Client: How does a nanobody grip a surface where greasy side chains sit among charged ones? My target is an MmcQ/YjbR family DNA-binding protein.

Target sequence: MNAKDFRRIALRMEGAEEGSHMGAVDFRVGGRIFATLAHEKEGYGNLMLTPEQQAAFVAELPEVFLPVHGGWGKNGATHVRLAIVTEDVLEGALRTAWKLRIEKSSKTGKKVSMKKGGLRKARTRQKPMMDCLP

Starting nanobody: DVQLVESGGGLVQPGGSLRLSCAASGDTSKVAFMGWYRQAPGKQRELVATINQKGSALYADSVKGRFTISRDNAKNTVYLQMNSLRPEDTAVYYCNALRFLGALDPRRYWGQGTLVTVSS

Predicted starting complex, target first:
Amino acid sequence: MNAKDFRRIALRMEGAEEGSHMGAVDFRVGGRIFATLAHEKEGYGNLMLTPEQQAAFVAELPEVFLPVHGGWGKNGATHVRLAIVTEDVLEGALRTAWKLRIEKSSKTGKKVSMKKGGLRKARTRQKPMMDCLP
Amino acid sequence: DVQLVESGGGLVQPGGSLRLSCAASGDTSKVAFMGWYRQAPGKQRELVATINQKGSALYADSVKGRFTISRDNAKNTVYLQMNSLRPEDTAVYYCNALRFLGALDPRRYWGQGTLVTVSS
């Protein structure tokens, strides 16, 4: 498979739309990214999975799947080896990532960072980790 | 079901070469990957090399440049050419076939294993 195949199959998902972020192709449903081609030059497509789904995919199919390096990988972002993957496997994996984004019952922990006004002048300056997607 | 028969293991000196063969029979039409895993005593089984139906190969970092996997589609056979063998390559080598019954429904089939010993 190649990047054109990845794109074709990603766009088969109901409501999927192609976009871009920082010069890399992404695929969205309901405004949420479920897949990208940010690592196409390395021969990878990227899937936005949970850490649990990533672990299962990597354990079952280490020939095909590996974690993205760094914090994105710790959050479940997963490479697919485009040169090796078959169409059936790729479609199933893309559908898994897509389904995660359309399920509103997916309960993210509601740890609301409450901005409470206080007398402390604390300047915590840190770049958002979300400037670059995998 | 898929049946796998390995051959070509043995004793070899460091720096030597061996060629492993694995012949597949049975329902081979949906075999997406064929390849080799190895297991040394006291270690977990690890992927060595795999090849898809189109001849695209993946290698473990520890064997890149020394091992070559190839496939003869007419014979349903994969080969592992092992060159520049090291004592660390000593293991039982298992042929593996990965068959899909559906999207993300993988089935793995294993040979009985062939022993490779690299020792002076």

Consultant: It has to cover the hydrophobic groups while leaving polar ones with water or a partner. Here the target's F57, L61, V64, I84 and V89 lie among E60, E63, R81 and D88. Numbering is sequential along each chain, with no antibody scheme. Every structure and binding outcome here is computed, and none is measured.

Client: How would you classify the nanobody mutations S56G/P106T, in CDR2 and CDR3?

Consultant: Affinity-reducing, by prediction. In the parent, meaning the best design so far, S56 hydrogen-bonds to the backbone of target A83 and P106 rests on target L61. The variant cannot be placed reliably, and neither mutation can be blamed alone.

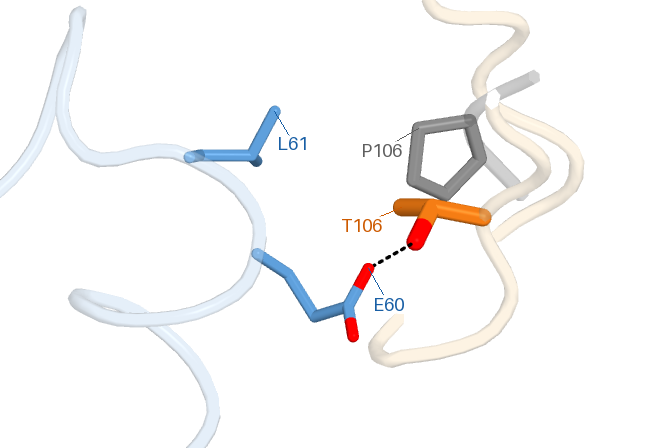
P106T beside target E60 and L61, with the old side chain gray, the new orange and the target blue. These views use one predicted model apiece and draw its polar contacts as dashes; the text follows the consensus of the predictions, so the two can differ.

Client: Would P106V/R108G, both in CDR3, bind better or worse than the parent?

Consultant: Worse, as modelled. R108 forms a salt bridge with target E63 and a hydrogen bond to the E60 backbone. Glycine can replace neither, which plausibly matters, but the proline changes too and the new pose is uncertain.

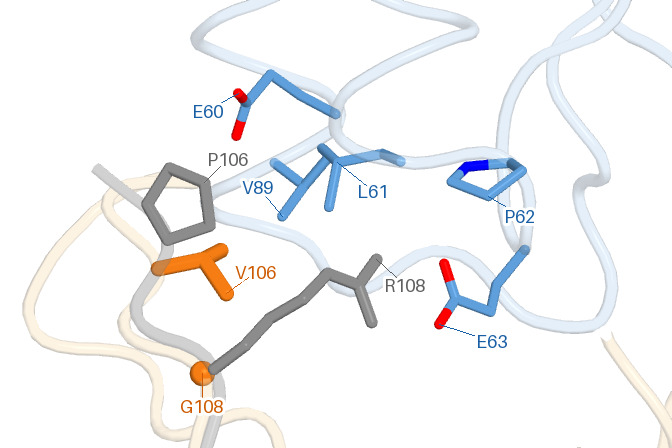
P106V/R108G laid onto the parent's pose, near target E60, L61 and E63.

Client: Is the effect of A103G, in CDR3, positive, negative or null?

Consultant: Negative for predicted affinity. A103 only grazes target D88 and G92, so contacts explain little, and the variant has no dependable pose. Glycine may loosen the loop. The starting design remains the parent.

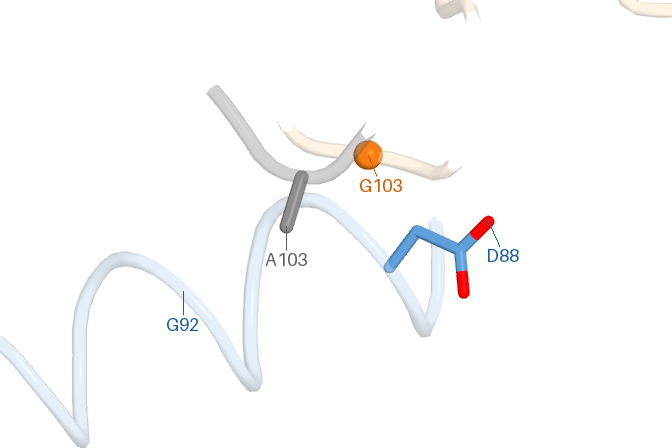
A103G laid onto the parent's pose, near target D88 and G92.

Client: How do you classify F33Y/S56G/L98I/A103V, which spans all three CDRs?

Consultant: Strongly affinity-enhancing in the predictions, and it becomes the parent. In CDR1, Y33 keeps the ring's packing against target V64 and I84, reaches T86, and adds hydrogen bonds to the I84 and T86 backbone. G56 gives up its bond to target A83, I98 still meets L61, and V103 just brushes G92. Binder T50 also gains contact with I84. The new hydroxyl is a likely contributor, since it can pair with exposed backbone, but this step does not isolate it.

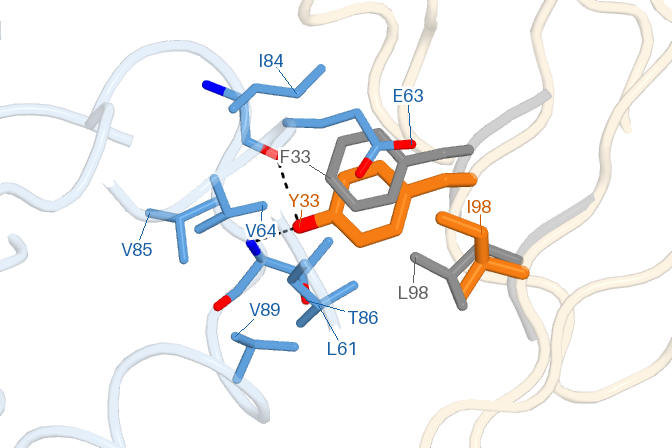
F33Y and L98I among target L61, V64, I84 and T86.

Client: Does L58D/L104A, in CDR2 and CDR3, bind better or worse?

Consultant: Far worse, by prediction, with no trustworthy pose. The parent's L58 lies against target E63 and R81, and its L104 against F57, V89 and G92. Aspartate may be repelled by E63, while alanine probably leaves the hydrophobic patch underfilled.

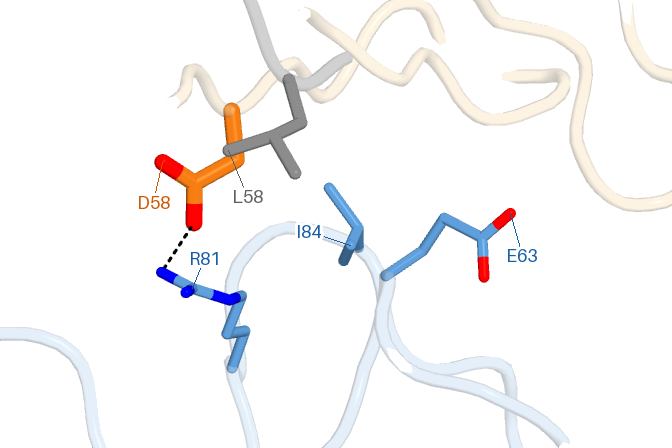
L58D near target E63, R81 and I84.

Client: What is the effect of Y33F/R108S, in CDR1 and CDR3?

Consultant: Strongly negative for computed affinity. The variant has no settled pose. It lacks both the hydroxyl that can bond to the target backbone and the charge that pairs with target E63, and either loss could be responsible.

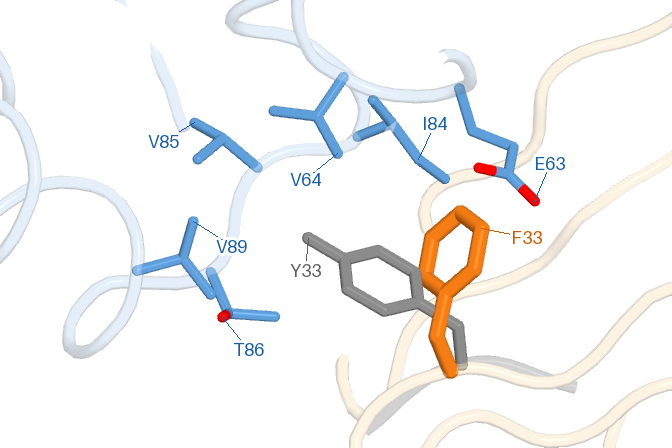
Y33F laid onto the parent's pose, near target V64, I84 and T86.

Client: Which class does N96E/L104T, in CDR3, fall into?

Consultant: Sharply affinity-reducing, as predicted from a model with no reliable placement. N96 sits at the edge of target E63, so glutamate could bring like charges together. Threonine is shorter and more polar than L104, and probably covers target F57 and V89 poorly.

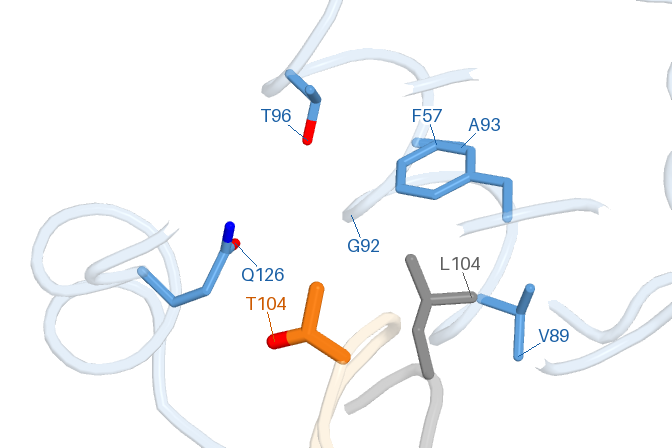
L104T near target F57, V89 and G92.

Client: Would A57T/L58Y, in CDR2, bind better or worse?

Consultant: Better, in the model, and both are carried forward. Y58 trades leucine's contact with target E63 for packing on I84, stays against R81 and hydrogen-bonds to it. T57, like the alanine, only skims target A83 and I84. Elsewhere, binder Y33 gains a bond to T86 and binder N52 packs against I84. An aromatic ring suits arginine's flat face, so tyrosine seems the likelier contributor.

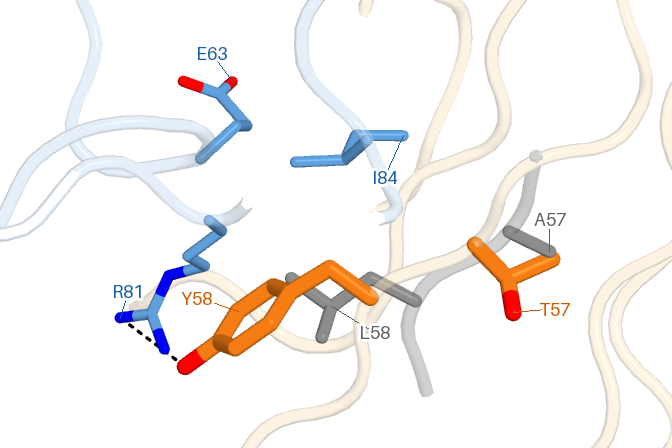
A57T/L58Y beside target E63, R81 and I84.

Client: Is T50Y/N52Q/Y58E/V103K, in CDR2 and CDR3, positive, negative or null?

Consultant: Very negative for expected affinity, and the pose is unresolved. T50, N52 and Y58 all touch target I84. Larger residues at 50 and 52 may crowd it, and glutamate removes the ring beside target R81. Lysine adds bulk near target G92. These effects cannot be separated.

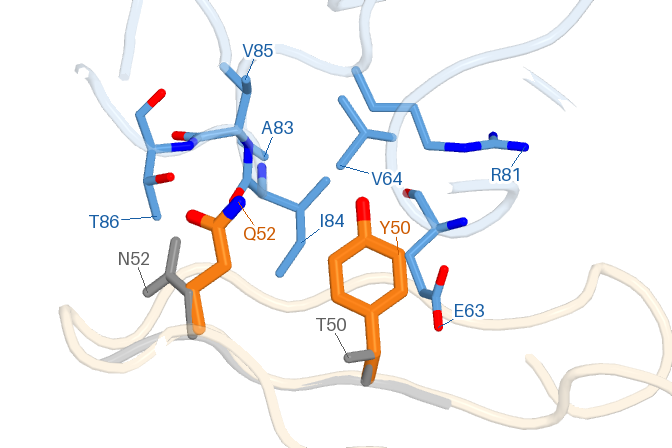
T50Y and N52Q laid onto the parent's pose, near target E63, I84 and T86.

Client: How would you classify N52I/V103N, in the same two loops?

Consultant: Predicted to be affinity-reducing. I52 still leans on target I84, but its side chain cannot make asparagine's bond to that backbone, and binder Y33 loses a bond to T86. N103 gains contact with target D88, apparently without making up the difference.

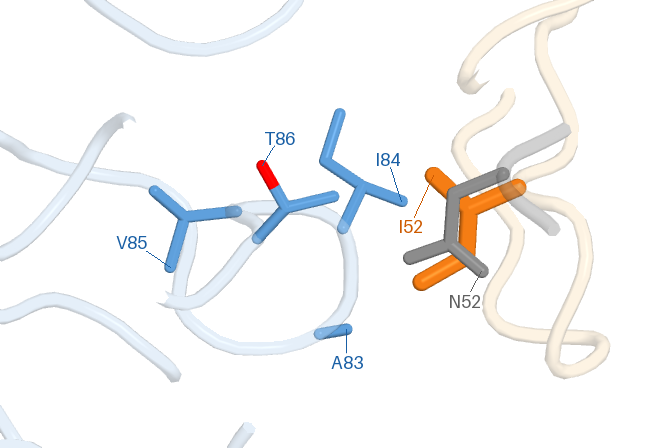
N52I beside target A83, I84 and T86.

Client: Would P106T alone, in CDR3, bind better or worse than this parent?

Consultant: Better, by prediction, and it is kept. T106 retains the contact with target L61, packs against E60, and hydrogen-bonds to E60 through both backbone and side chain. Proline has neither an amide hydrogen nor a hydroxyl to offer, which plausibly explains the gain. Other contacts shift: binder I98 reaches E63, V103 reaches F57, F100 exchanges L61 for D88, and Y33 loses its bond to the I84 backbone. Since S56G/P106T fares worse in the starting design, the benefit seems to depend on the surrounding sequence.

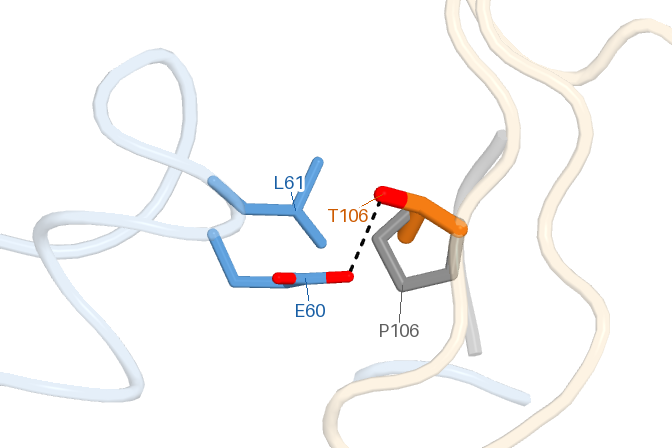
P106T beside target E60 and L61.

Client: What effect does M34S/L104V have, in CDR1 and CDR3?

Consultant: A negative one on modelled affinity. L104 now lies against target A56, F57 and E60. The shorter valine misses E60, and binder D105 loses its backbone bond to that residue, although F100 regains L61. Position 34 makes no steady target contact either way, but it usually faces the nanobody's core, so serine could do indirect harm.

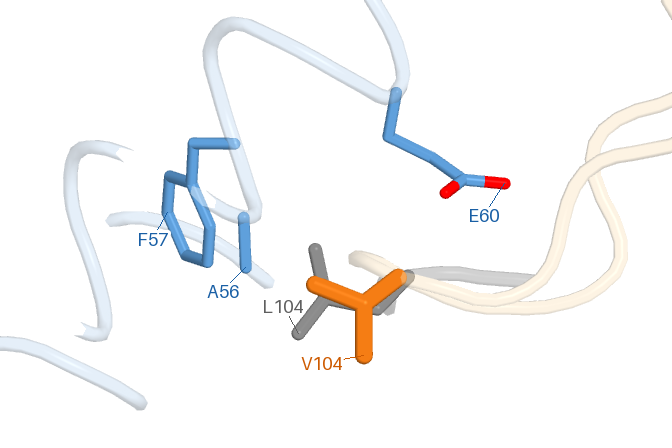
L104V near target A56, F57 and E60.

Client: How do you classify Y33F/T57G/Y58W/T106L, across the three CDRs?

Consultant: Strongly affinity-reducing, as computed. F33 and L106 still pack, but their hydrogen bonds to target T86 and E60 disappear, as do the E60 contacts of binder L104 and D105. W58 keeps target R81 and loses I84, while position 57 stays peripheral. The pattern suggests that greasy contact cannot replace these polar bonds.

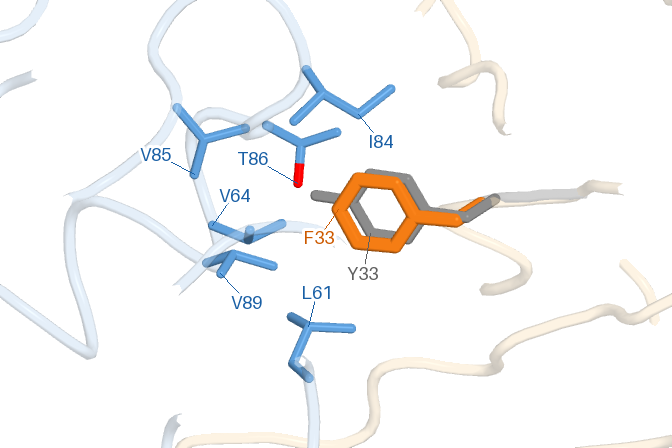
Y33F among target L61, V64, I84, T86 and V89.

Client: Would N52G/Y58R/I98V/F100L, in CDR2 and CDR3, bind better or worse?

Consultant: Much worse, by prediction. G52 loses the bond to the target's I84 backbone, and R58, though touching E63, puts a positive charge near target R81. V98 hardly reaches L61 and E63, while L100 settles against L61, T86 and V89. Binder Y33 swaps a T86 bond for one to I84, and D105 loses its E60 bond. Repulsion and lost contacts probably both contribute.

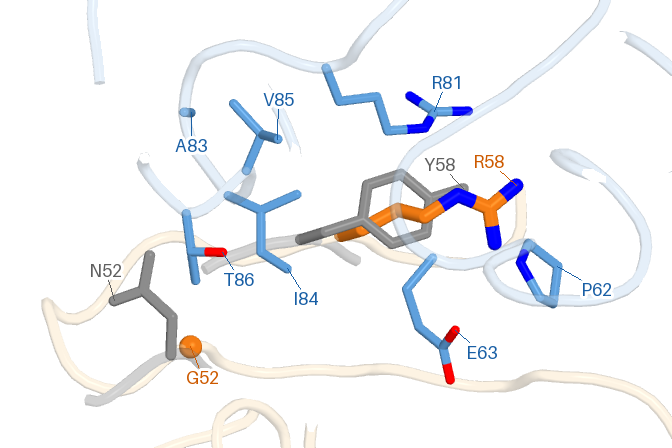
N52G and Y58R near target E63, R81 and I84.

Client: Is D105N, in CDR3, positive, negative or null?

Consultant: Essentially null for predicted affinity, so the parent stays. Both residues bond to target E60 through their backbone, which may be why the side chain's charge matters little.

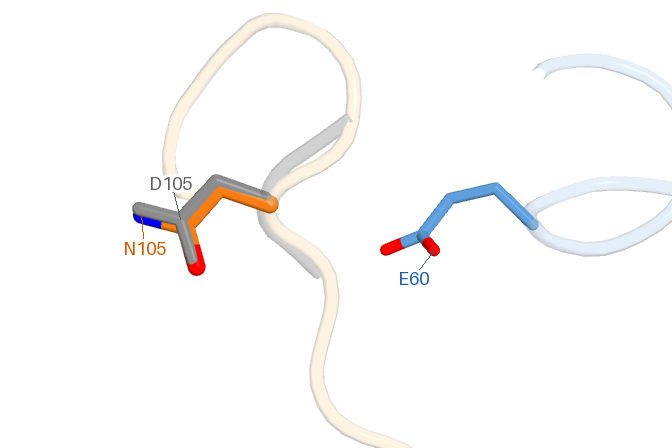
D105N beside target E60.

Client: Which design comes out best overall?

Consultant: The one carrying F33Y/S56G/A57T/L58Y/L98I/A103V/P106T. It is predicted to bind far better than the start, with a confidently modelled interface.

Final sequence: DVQLVESGGGLVQPGGSLRLSCAASGDTSKVAYMGWYRQAPGKQRELVATINQKGGTYYADSVKGRFTISRDNAKNTVYLQMNSLRPEDTAVYYCNAIRFLGVLDTRRYWGQGTLVTVSS

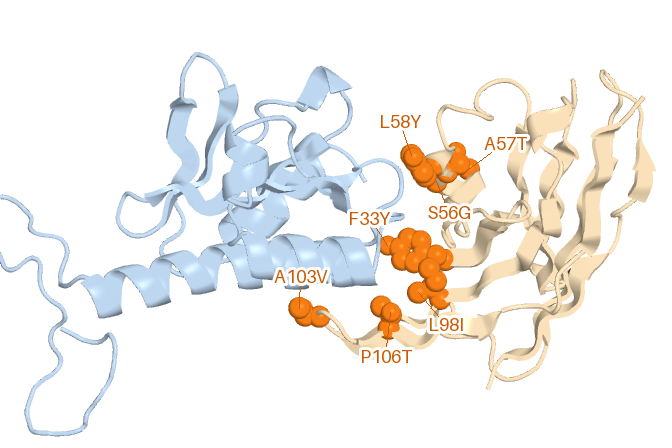
The final complex, with the target pale blue, the binder pale orange and side chains that differ from the start as orange spheres.

Client: What does this target want from a binder?

Consultant: The predictions favor packing combined with well-placed hydrogen bonds. Around target I84 and T86, that means tyrosine at binder position 33, asparagine at 52 and a compact threonine at 50. Tyrosine at 58 covers R81 and I84, although its bond to R81 does not persist in the final model. Target E60 is served by binder T106 and the backbone of 105, and E63 by R108 and framework Y37. Hydrophobic I98, F100, V103 and L104 cover target L61, V89 and F57.

The predictions disfavor variants that strip those polar partners, shorten L104, place glycine at 103, or put a charge at 58 or an acid at 96. Most of these mutations come in combination, so the individual preferences remain inferences.